Tuning a minibinder against a cyanobacterial CoA-binding protein

The surface this binder covers is a patch of helices and flanking loops on a CoA-binding protein from Cyanobacteriota. One target helix displays alanines and larger nonpolar side chains around a glutamate, while the loops offer prolines, serines, an asparagine and exposed backbone. The 91-residue minibinder meets the patch mainly with its first and fourth helices.

Target sequence: MESSSNRYFPPTDGELRRILQQAQTIALVGHSPKPERPSYQIAQFLRQVGYRVIPVHPAMQSIAGERCYPSLGAVPGQIDIVNVFRQSQYLPAIAAEAVALSMPVVWAQLGVFHPAAMRIAQPTNLTLIMDTCIKIEYQRLGVEKESPHG

Starting binder: SKKELGDENRSVVRNVMLKNLPVFMEVIAEKGDDVEAQLKYFKEKHPKEFKDFQEALEEFNEIDKKLGEKSITEEILLAGIIHMVVMEYLR

A model of the two together, with the target as the first chain:
Amino acid sequence: MESSSNRYFPPTDGELRRILQQAQTIALVGHSPKPERPSYQIAQFLRQVGYRVIPVHPAMQSIAGERCYPSLGAVPGQIDIVNVFRQSQYLPAIAAEAVALSMPVVWAQLGVFHPAAMRIAQPTNLTLIMDTCIKIEYQRLGVEKESPHG
Amino acid sequence: SKKELGDENRSVVRNVMLKNLPVFMEVIAEKGDDVEAQLKYFKEKHPKEFKDFQEALEEFNEIDKKLGEKSITEEILLAGIIHMVVMEYLR
């Protein structure tokens, strides 16, 4: 029986919409250089709708024509969302790094879920989203990066 | 500003990582990914560098207080630094 103090409470639709509307820069951890891979396709969608997407990969110098950084800590400037396409076993360490770098949101993709990441996020201000496709939520929630306010 | 304080926090953490990089590499080599074992080893075998780490944590938490954010623990900070070292130097 798992302790109730470590339960995962996913953000509400309102919280997800706010995060997506306010974010400008996304670090994509586990960005593949291969166009057929989900991380590449999702990254291109995010670029097309107006986010700056920074690839994070330990072995690559550039991906999709963008400079690639070996870690979150090496990325210059503010990161609004850490989007994770790594195996679930790496999620707790990525969450800890995000917390240590004062990054406000970790968004783990479909199939990426780890209870230890919940335990890291729970006592902090980190918003942790897991097992959720950022593209699907962007479209479902009707997010628009460029407002047509007249 | 809030963005400037966030940048300062990231600089504090990155600076202590780079200053003490050989020690963090040693901690990884000796204790793998066990954060509690890593902290114990770090404190016992490298007390000078552990003091640098504790000072960075205190500075980080002072900045978080100004931002209205919760303090973090030695375990969280060490786990974050170790992951940066692995990704940048040890992959």
């Amino acid at each position: 029986m798992e302790s109730s103090s470590n339960r995962y409470f996913p953000p509400t639709d309102g919280e997800l919409r706010r995060i997506l509307q306010q974010a400008q820069t996304i670090a994509l951890v586990g960005h593949s250089p291969k166009p057929e891979r989900p991380s590449y396709q999702i990254a291109q969608f995010l670029r097309q709708v107006g986010y700056r997407v920074i690839p994070v990969h330990p072995a690559m110098q550039s991906i999709a024509g963008e400079r690639c950084y070996p870690s979150l800590g090496a990325v210059p400037g503010q990161i609004d969302i850490v989007n994770v396409f790594r195996q679930s076993q790496y999620l707790p360490a990525i969450a800890a790094e995000a917390v240590a770098l004062s990054m406000p949101v970790v968004w783990a993709q479909l199939g990426v879920f780890h209870p230890a990441a919940m335990r890291i996020a729970q006592p902090t201000n980190l918003t942790l989203i897991m097992d959720t496709c950022i593209k699907i939520e962007y479209q479902r929630l009707g997010v628009e990066k460029e407002s047509p306010h007249g | 500003s809030k963005k400037e304080l966030g940048d300062e926090n990231r600089s504090v953490v990155r600076n202590v990582m780079l200053k003490n990089l050989p020690v963090f590499m040693e901690v990884i080599a000796e204790k793998g990914d066990d954060v509690e074992a890593q902290l114990k080893y770090f404190k016992e075998k490298h007390p000078k560098e552990f003091k640098d780490f504790q000072e960075a944590l205190e500075e980080f938490n002072e900045i978080d207080k100004k931002l209205g954010e919760k303090s973090i623990t030695e375990e969280i900070l060490l786990a974050g630094i170790i992951h940066m070292v692995v990704m940048e130097y040890l992959r």

All structures and effects described here come from computation, not experiment. Each mutant is built on the best design so far, the incumbent, and compared with it. Substitutions are always in the binder.

1. The modeled complex suggests that G68N leaves binding about the same. Neither glycine nor asparagine makes a steady contact from this loop position. Neighboring Glu69 loses its hydrogen bond to target Asn125 at little apparent cost, and the starting design remains the incumbent.

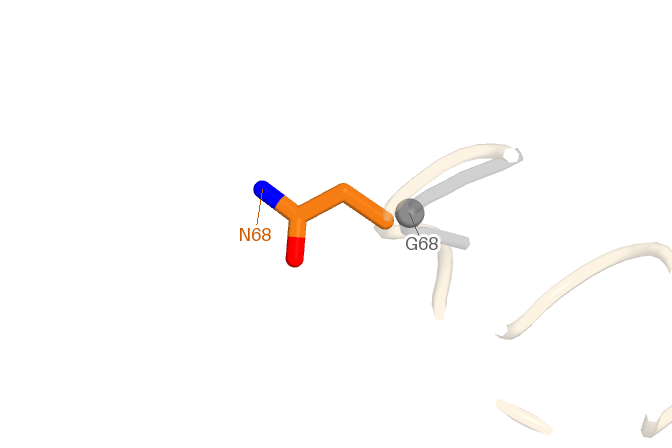
G68N, with the old residue in gray and the new in orange; target residues, blue in close-ups, are too distant to be drawn here. The close-ups each come from a single predicted structure, whose polar contacts are dashed; some don't hold up in repeat predictions, and the text doesn't count them.

2. With E69L, predicted affinity rises. This loop glutamate both hydrogen-bonds to target Asn125 and rests against it; leucine keeps only the packing, and binder Met87 loses touch with target Ser71. Packing without the cost of partly burying a charge may suit this spot. E69L is carried forward.

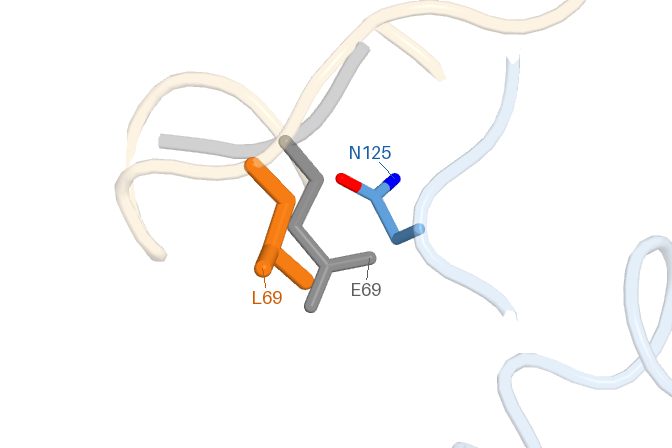
E69L beside target Asn125.

3. The computed outcome of M84Q is a loss of binding. From the fourth helix, Met84 lies against target Gly73, Glu97 and Leu101. Glutamine keeps the latter two but loses Gly73, although binder Glu88 picks up target Pro70. A polar amide probably fits this niche less well than methionine, which stays.

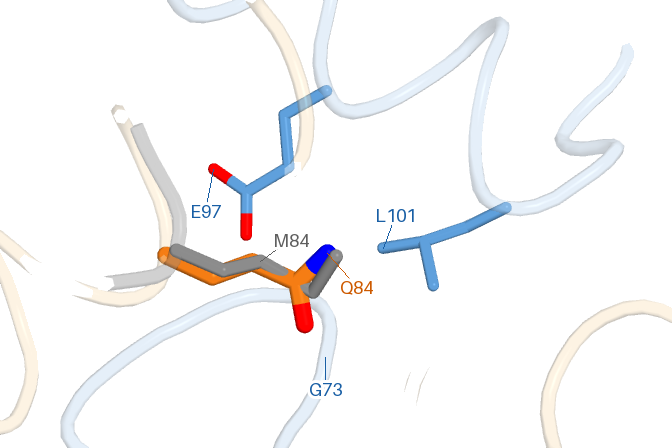
M84Q with target Gly73, Glu97 and Leu101.

4. Following I76Y, the target is expected to be bound far more weakly than by the incumbent. Ile76, on the fourth helix, makes a nonpolar contact with target Val99. The mutant cannot be placed reliably, so its contacts are unknown, but tyrosine may be too bulky here.

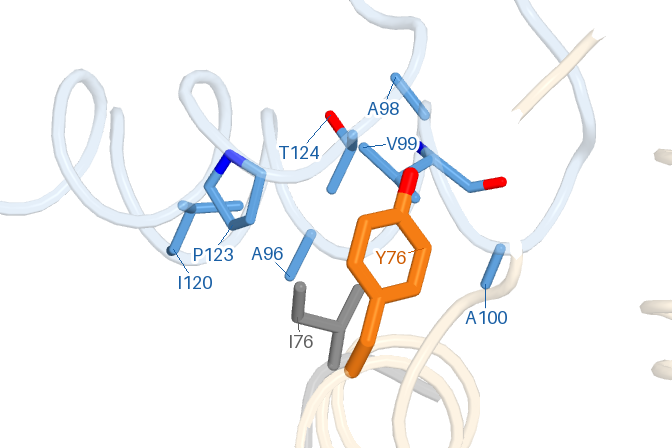
I76Y laid onto the incumbent's pose, among target residues including Val99, Ile120 and Pro123.

5. Modeling suggests that G80I greatly loosens binding. Gly80, also on the fourth helix, just grazes target Ala96, Glu97 and Ala100, and isoleucine leaves no dependable binding arrangement. The absence of a side chain may be what lets the two helices approach closely.

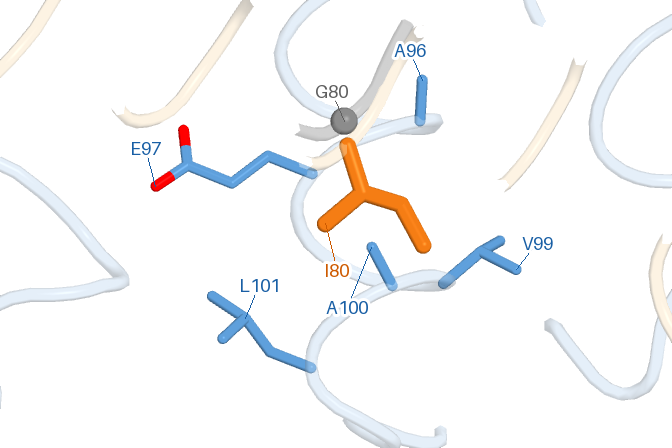
G80I laid onto the incumbent's pose, near target Ala96, Glu97 and Ala100.

6. With E88Y, computed affinity falls. Glu88, late in the fourth helix, touches and hydrogen-bonds to target Ser71. The mutant sits differently on the target, with tyrosine bonding to target Asp131 instead, so the loss is hard to assign to one contact. Glutamate stays.

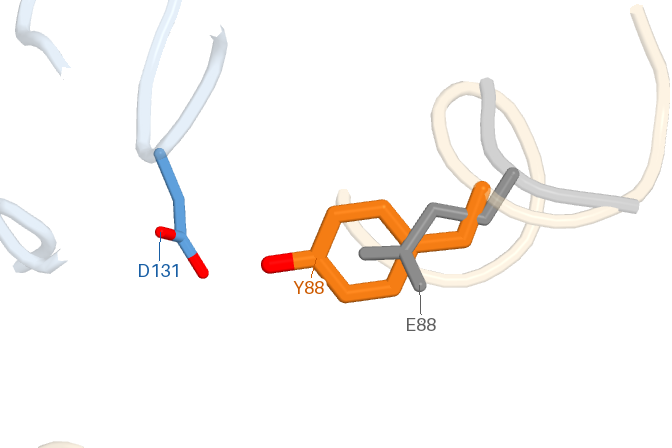
E88Y and target Asp131, with the old binder laid onto the new pose.

7. The predicted outcome of H83F is a large loss of binding. His83, on the fourth helix, rests against target Ala93 and Ile94 and hydrogen-bonds to Glu97. The mutant's placement is uncertain. Phenylalanine offers a ring but no hydrogen-bond donor, and could leave the target's carboxylate without a partner.

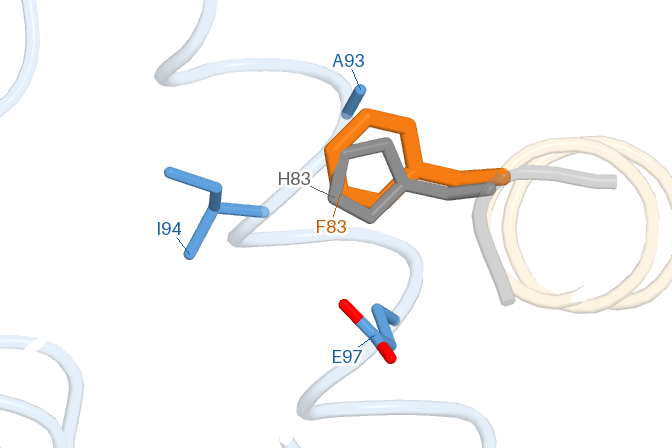
H83F with target Ala93, Ile94 and Glu97.

8. Following R14E, the binder is expected to hold the target far less well. Arg14 reaches from the first helix to touch target Gly73 and hydrogen-bond to its backbone; glutamate makes no lasting contact. The binder shifts, its Asn9 losing target Ser102 and its Lys70 losing target Thr124. Arginine, a long hydrogen-bond donor, may help anchor the whole arrangement.

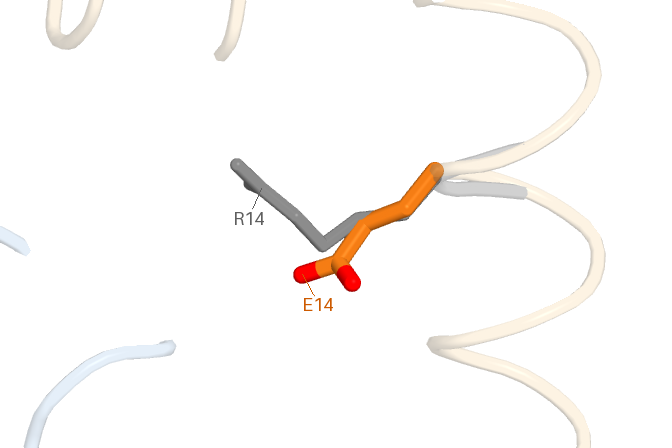
R14E, with the old binder laid onto the new pose and no target residue near enough to draw.

9. The modeling indicates that G80V sharply weakens binding. Where glycine skims target Ala96, Glu97 and Ala100, valine yields no trustworthy pose. It is smaller than isoleucine but also branches next to the backbone, reinforcing the inference that there is very little room. Gly80 stays.

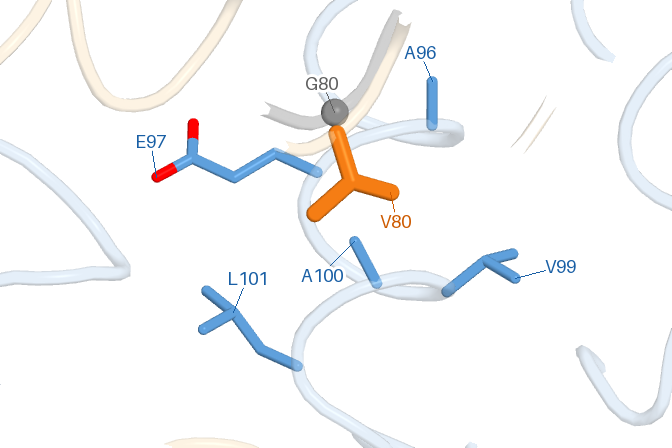
G80V laid onto the incumbent's pose, near target Ala96, Glu97 and Ala100.

10. With D64R, modeled affinity rises. Asp64, on the third helix, scarcely reaches target Ser102 and Asn125, whereas arginine hydrogen-bonds to Ser102, plausibly thanks to its length. Binder Glu88 also gains contact with target Pro70, while binder Lys70 loses its bond to the target's Thr124 backbone. D64R joins E69L in the incumbent.

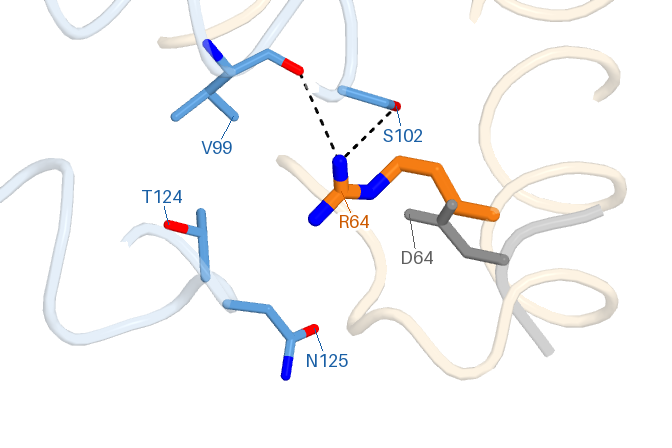
D64R with target Val99, Ser102, Thr124 and Asn125.

11. The computed result of M84S with E88V is a large loss of binding. Serine trades methionine's packing against target Gly73, Glu97 and Leu101 for a hydrogen bond to Glu97. Valine loses glutamate's bond to target Ser71 and only brushes that residue and Pro70. Binder His83 and Arg64 lose hydrogen bonds too, though the first helix gains some. Neither substitution can be blamed alone, and neither is kept.

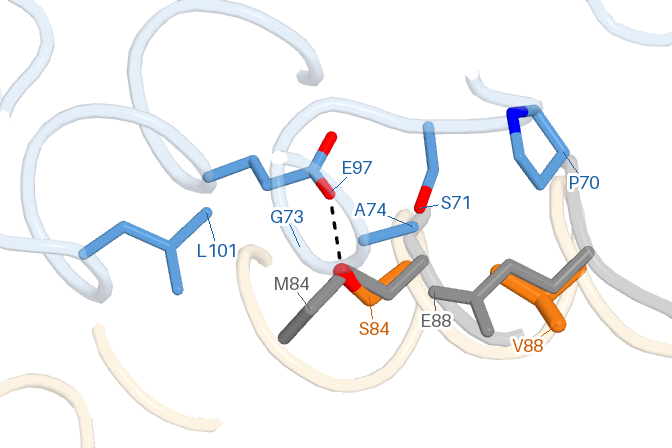
M84S and E88V with target Pro70, Ser71, Gly73, Glu97 and Leu101.

12. Following R14V and M87L, the target is predicted to be bound far more weakly. Valine cannot make arginine's bond to the target's Gly73 backbone and merely grazes target Leu101. On the fourth helix, leucine keeps methionine's contact with target Ser71 but loses Pro58. Despite new contacts elsewhere, binder Asn9 and Arg64 both lose their bonds to target Ser102. Shorter reach at either substituted position could be responsible.

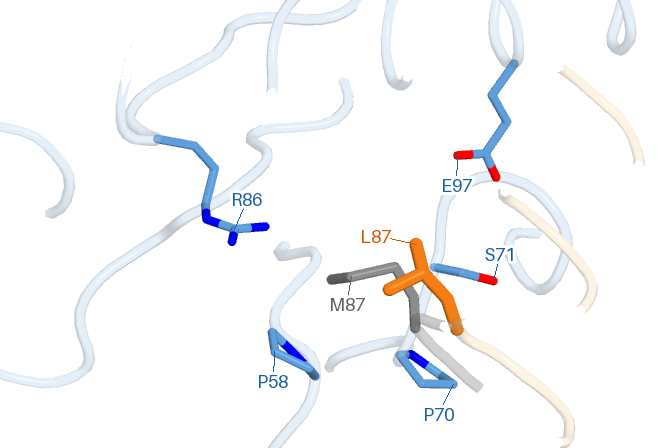
M87L with target Pro58, Pro70, Ser71, Arg86 and Glu97.

13. The modeled complex suggests that M84R loosens binding. Arginine still touches target Gly73 and Glu97, adding a bond to the Gly73 backbone, but gives up Leu101. Binder Arg14 meanwhile loses its own hold on Gly73, so the arginines may compete. As with glutamine, a polar replacement seems less suitable than methionine.

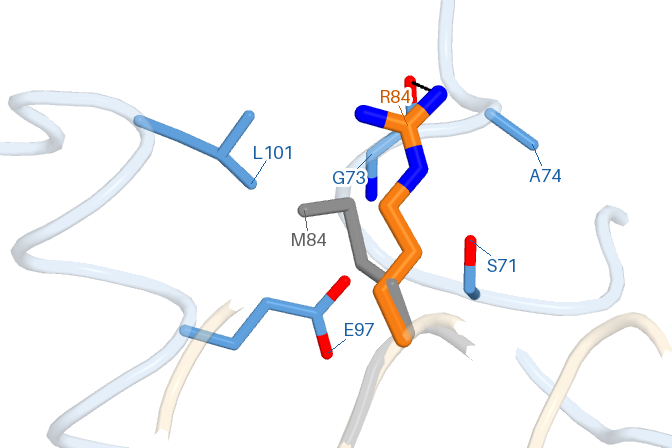
M84R with target Gly73, Glu97 and Leu101.

14. With R64K, predicted affinity drops. Lysine keeps the positive charge but loses the hydrogen bond to target Ser102, making only glancing contact there and at Asn125. Arginine's longer reach and broad guanidinium group probably matter more than charge alone. Arg64 stays.

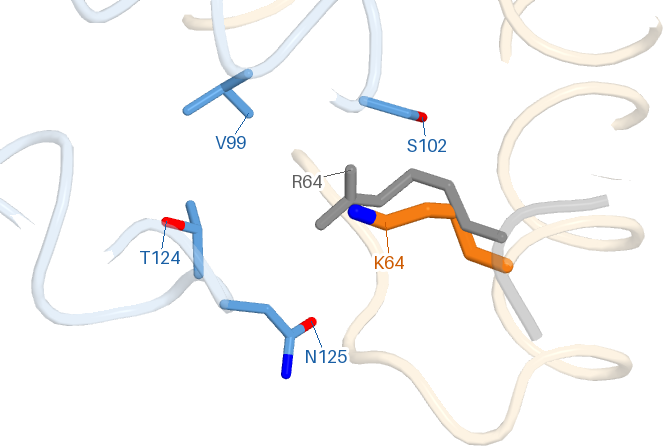
R64K with target Val99, Ser102, Thr124 and Asn125.

15. The expected outcome of K70S with E88M is no real change in binding. In the binder's loop, serine keeps lysine's backbone bond to target Asn125 and replaces its packing with a side-chain hydrogen bond. Methionine gives up glutamate's contacts with target Pro70 and Ser71 to rest on Gly73. The first helix gains bonds to the target backbone, while binder Arg64 loses target Ser102. These changes may cancel, and the incumbent stands.

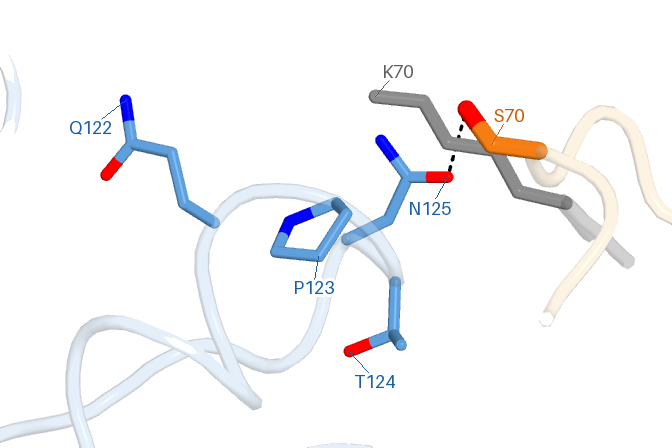
K70S with target Gln122, Pro123, Thr124 and Asn125.

16. Following G6L and F60V, the target is predicted to be bound better than by the incumbent. On the first helix, leucine settles against target Gln78 and Ser102, where glycine has no steady contact. On the third, valine largely gives up phenylalanine's packing against target Ala100. Binder Asn9 gains a bond to that alanine's backbone and touches target Leu101. However, binder Ile72 loses target Val99, and binder Arg91 comes near the similarly charged target Arg86. Added packing, relieved crowding or both could explain the gain, and the substitutions are kept together.

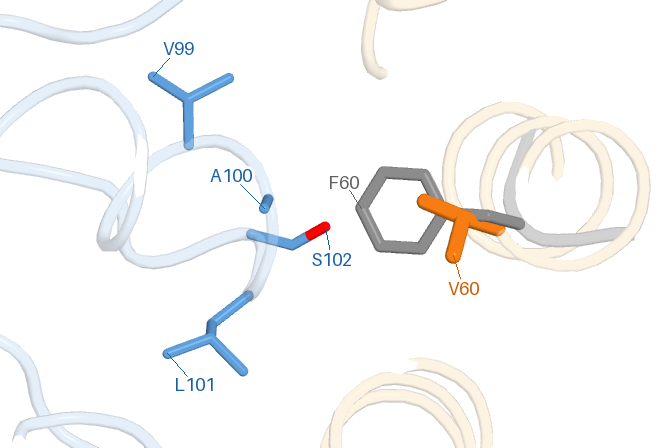
F60V with target Val99, Ala100, Leu101 and Ser102.

The best design of the series carries G6L, F60V, D64R and E69L. It ranks far above the start in predicted binding, and its interface is modeled with confidence.

Final binder: SKKELLDENRSVVRNVMLKNLPVFMEVIAEKGDDVEAQLKYFKEKHPKEFKDFQEALEEVNEIRKKLGLKSITEEILLAGIIHMVVMEYLR

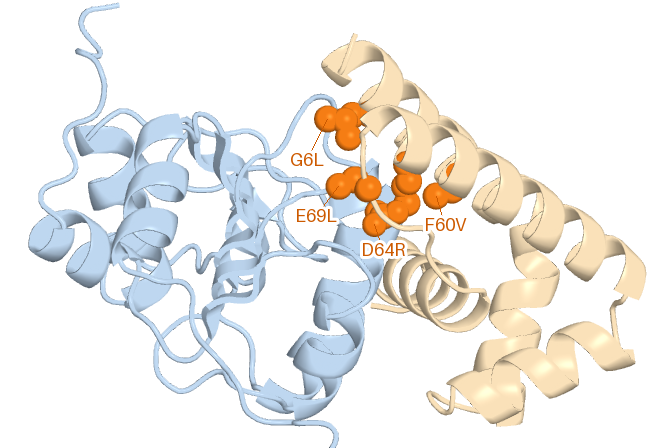
The final complex, with the target pale blue, the binder pale orange and side chains that differ from the start as orange spheres.

What does this target want from a binder? The predictions favor a closely fitted fourth helix: aliphatic Ile76 against target Val99, tiny Gly80 facing the target helix, His83 with a ring that can hydrogen-bond to target Glu97, and flexible, nonpolar Met84 spanning target Gly73, Glu97 and Leu101. Binder Met87 and Glu88 extend the interface to target Pro58 and Ser71, though methionine at 88 is tolerated alongside K70S.

Around that core, they favor long hydrogen-bond donors. Binder Arg14 holds the backbone of target Gly73, and in the final complex binder Arg64 bonds to target Ser102 and the backbones of Val99 and Thr124. Leucine suits binder position 69, beside target Asn125, while leucine at 6 and valine at 60 are supported only as a pair.

The same predictions argue against branched side chains at binder position 80, tyrosine at 76 or 88, phenylalanine at 83, polar replacements at 84, and shorter side chains in place of Arg14 or Arg64.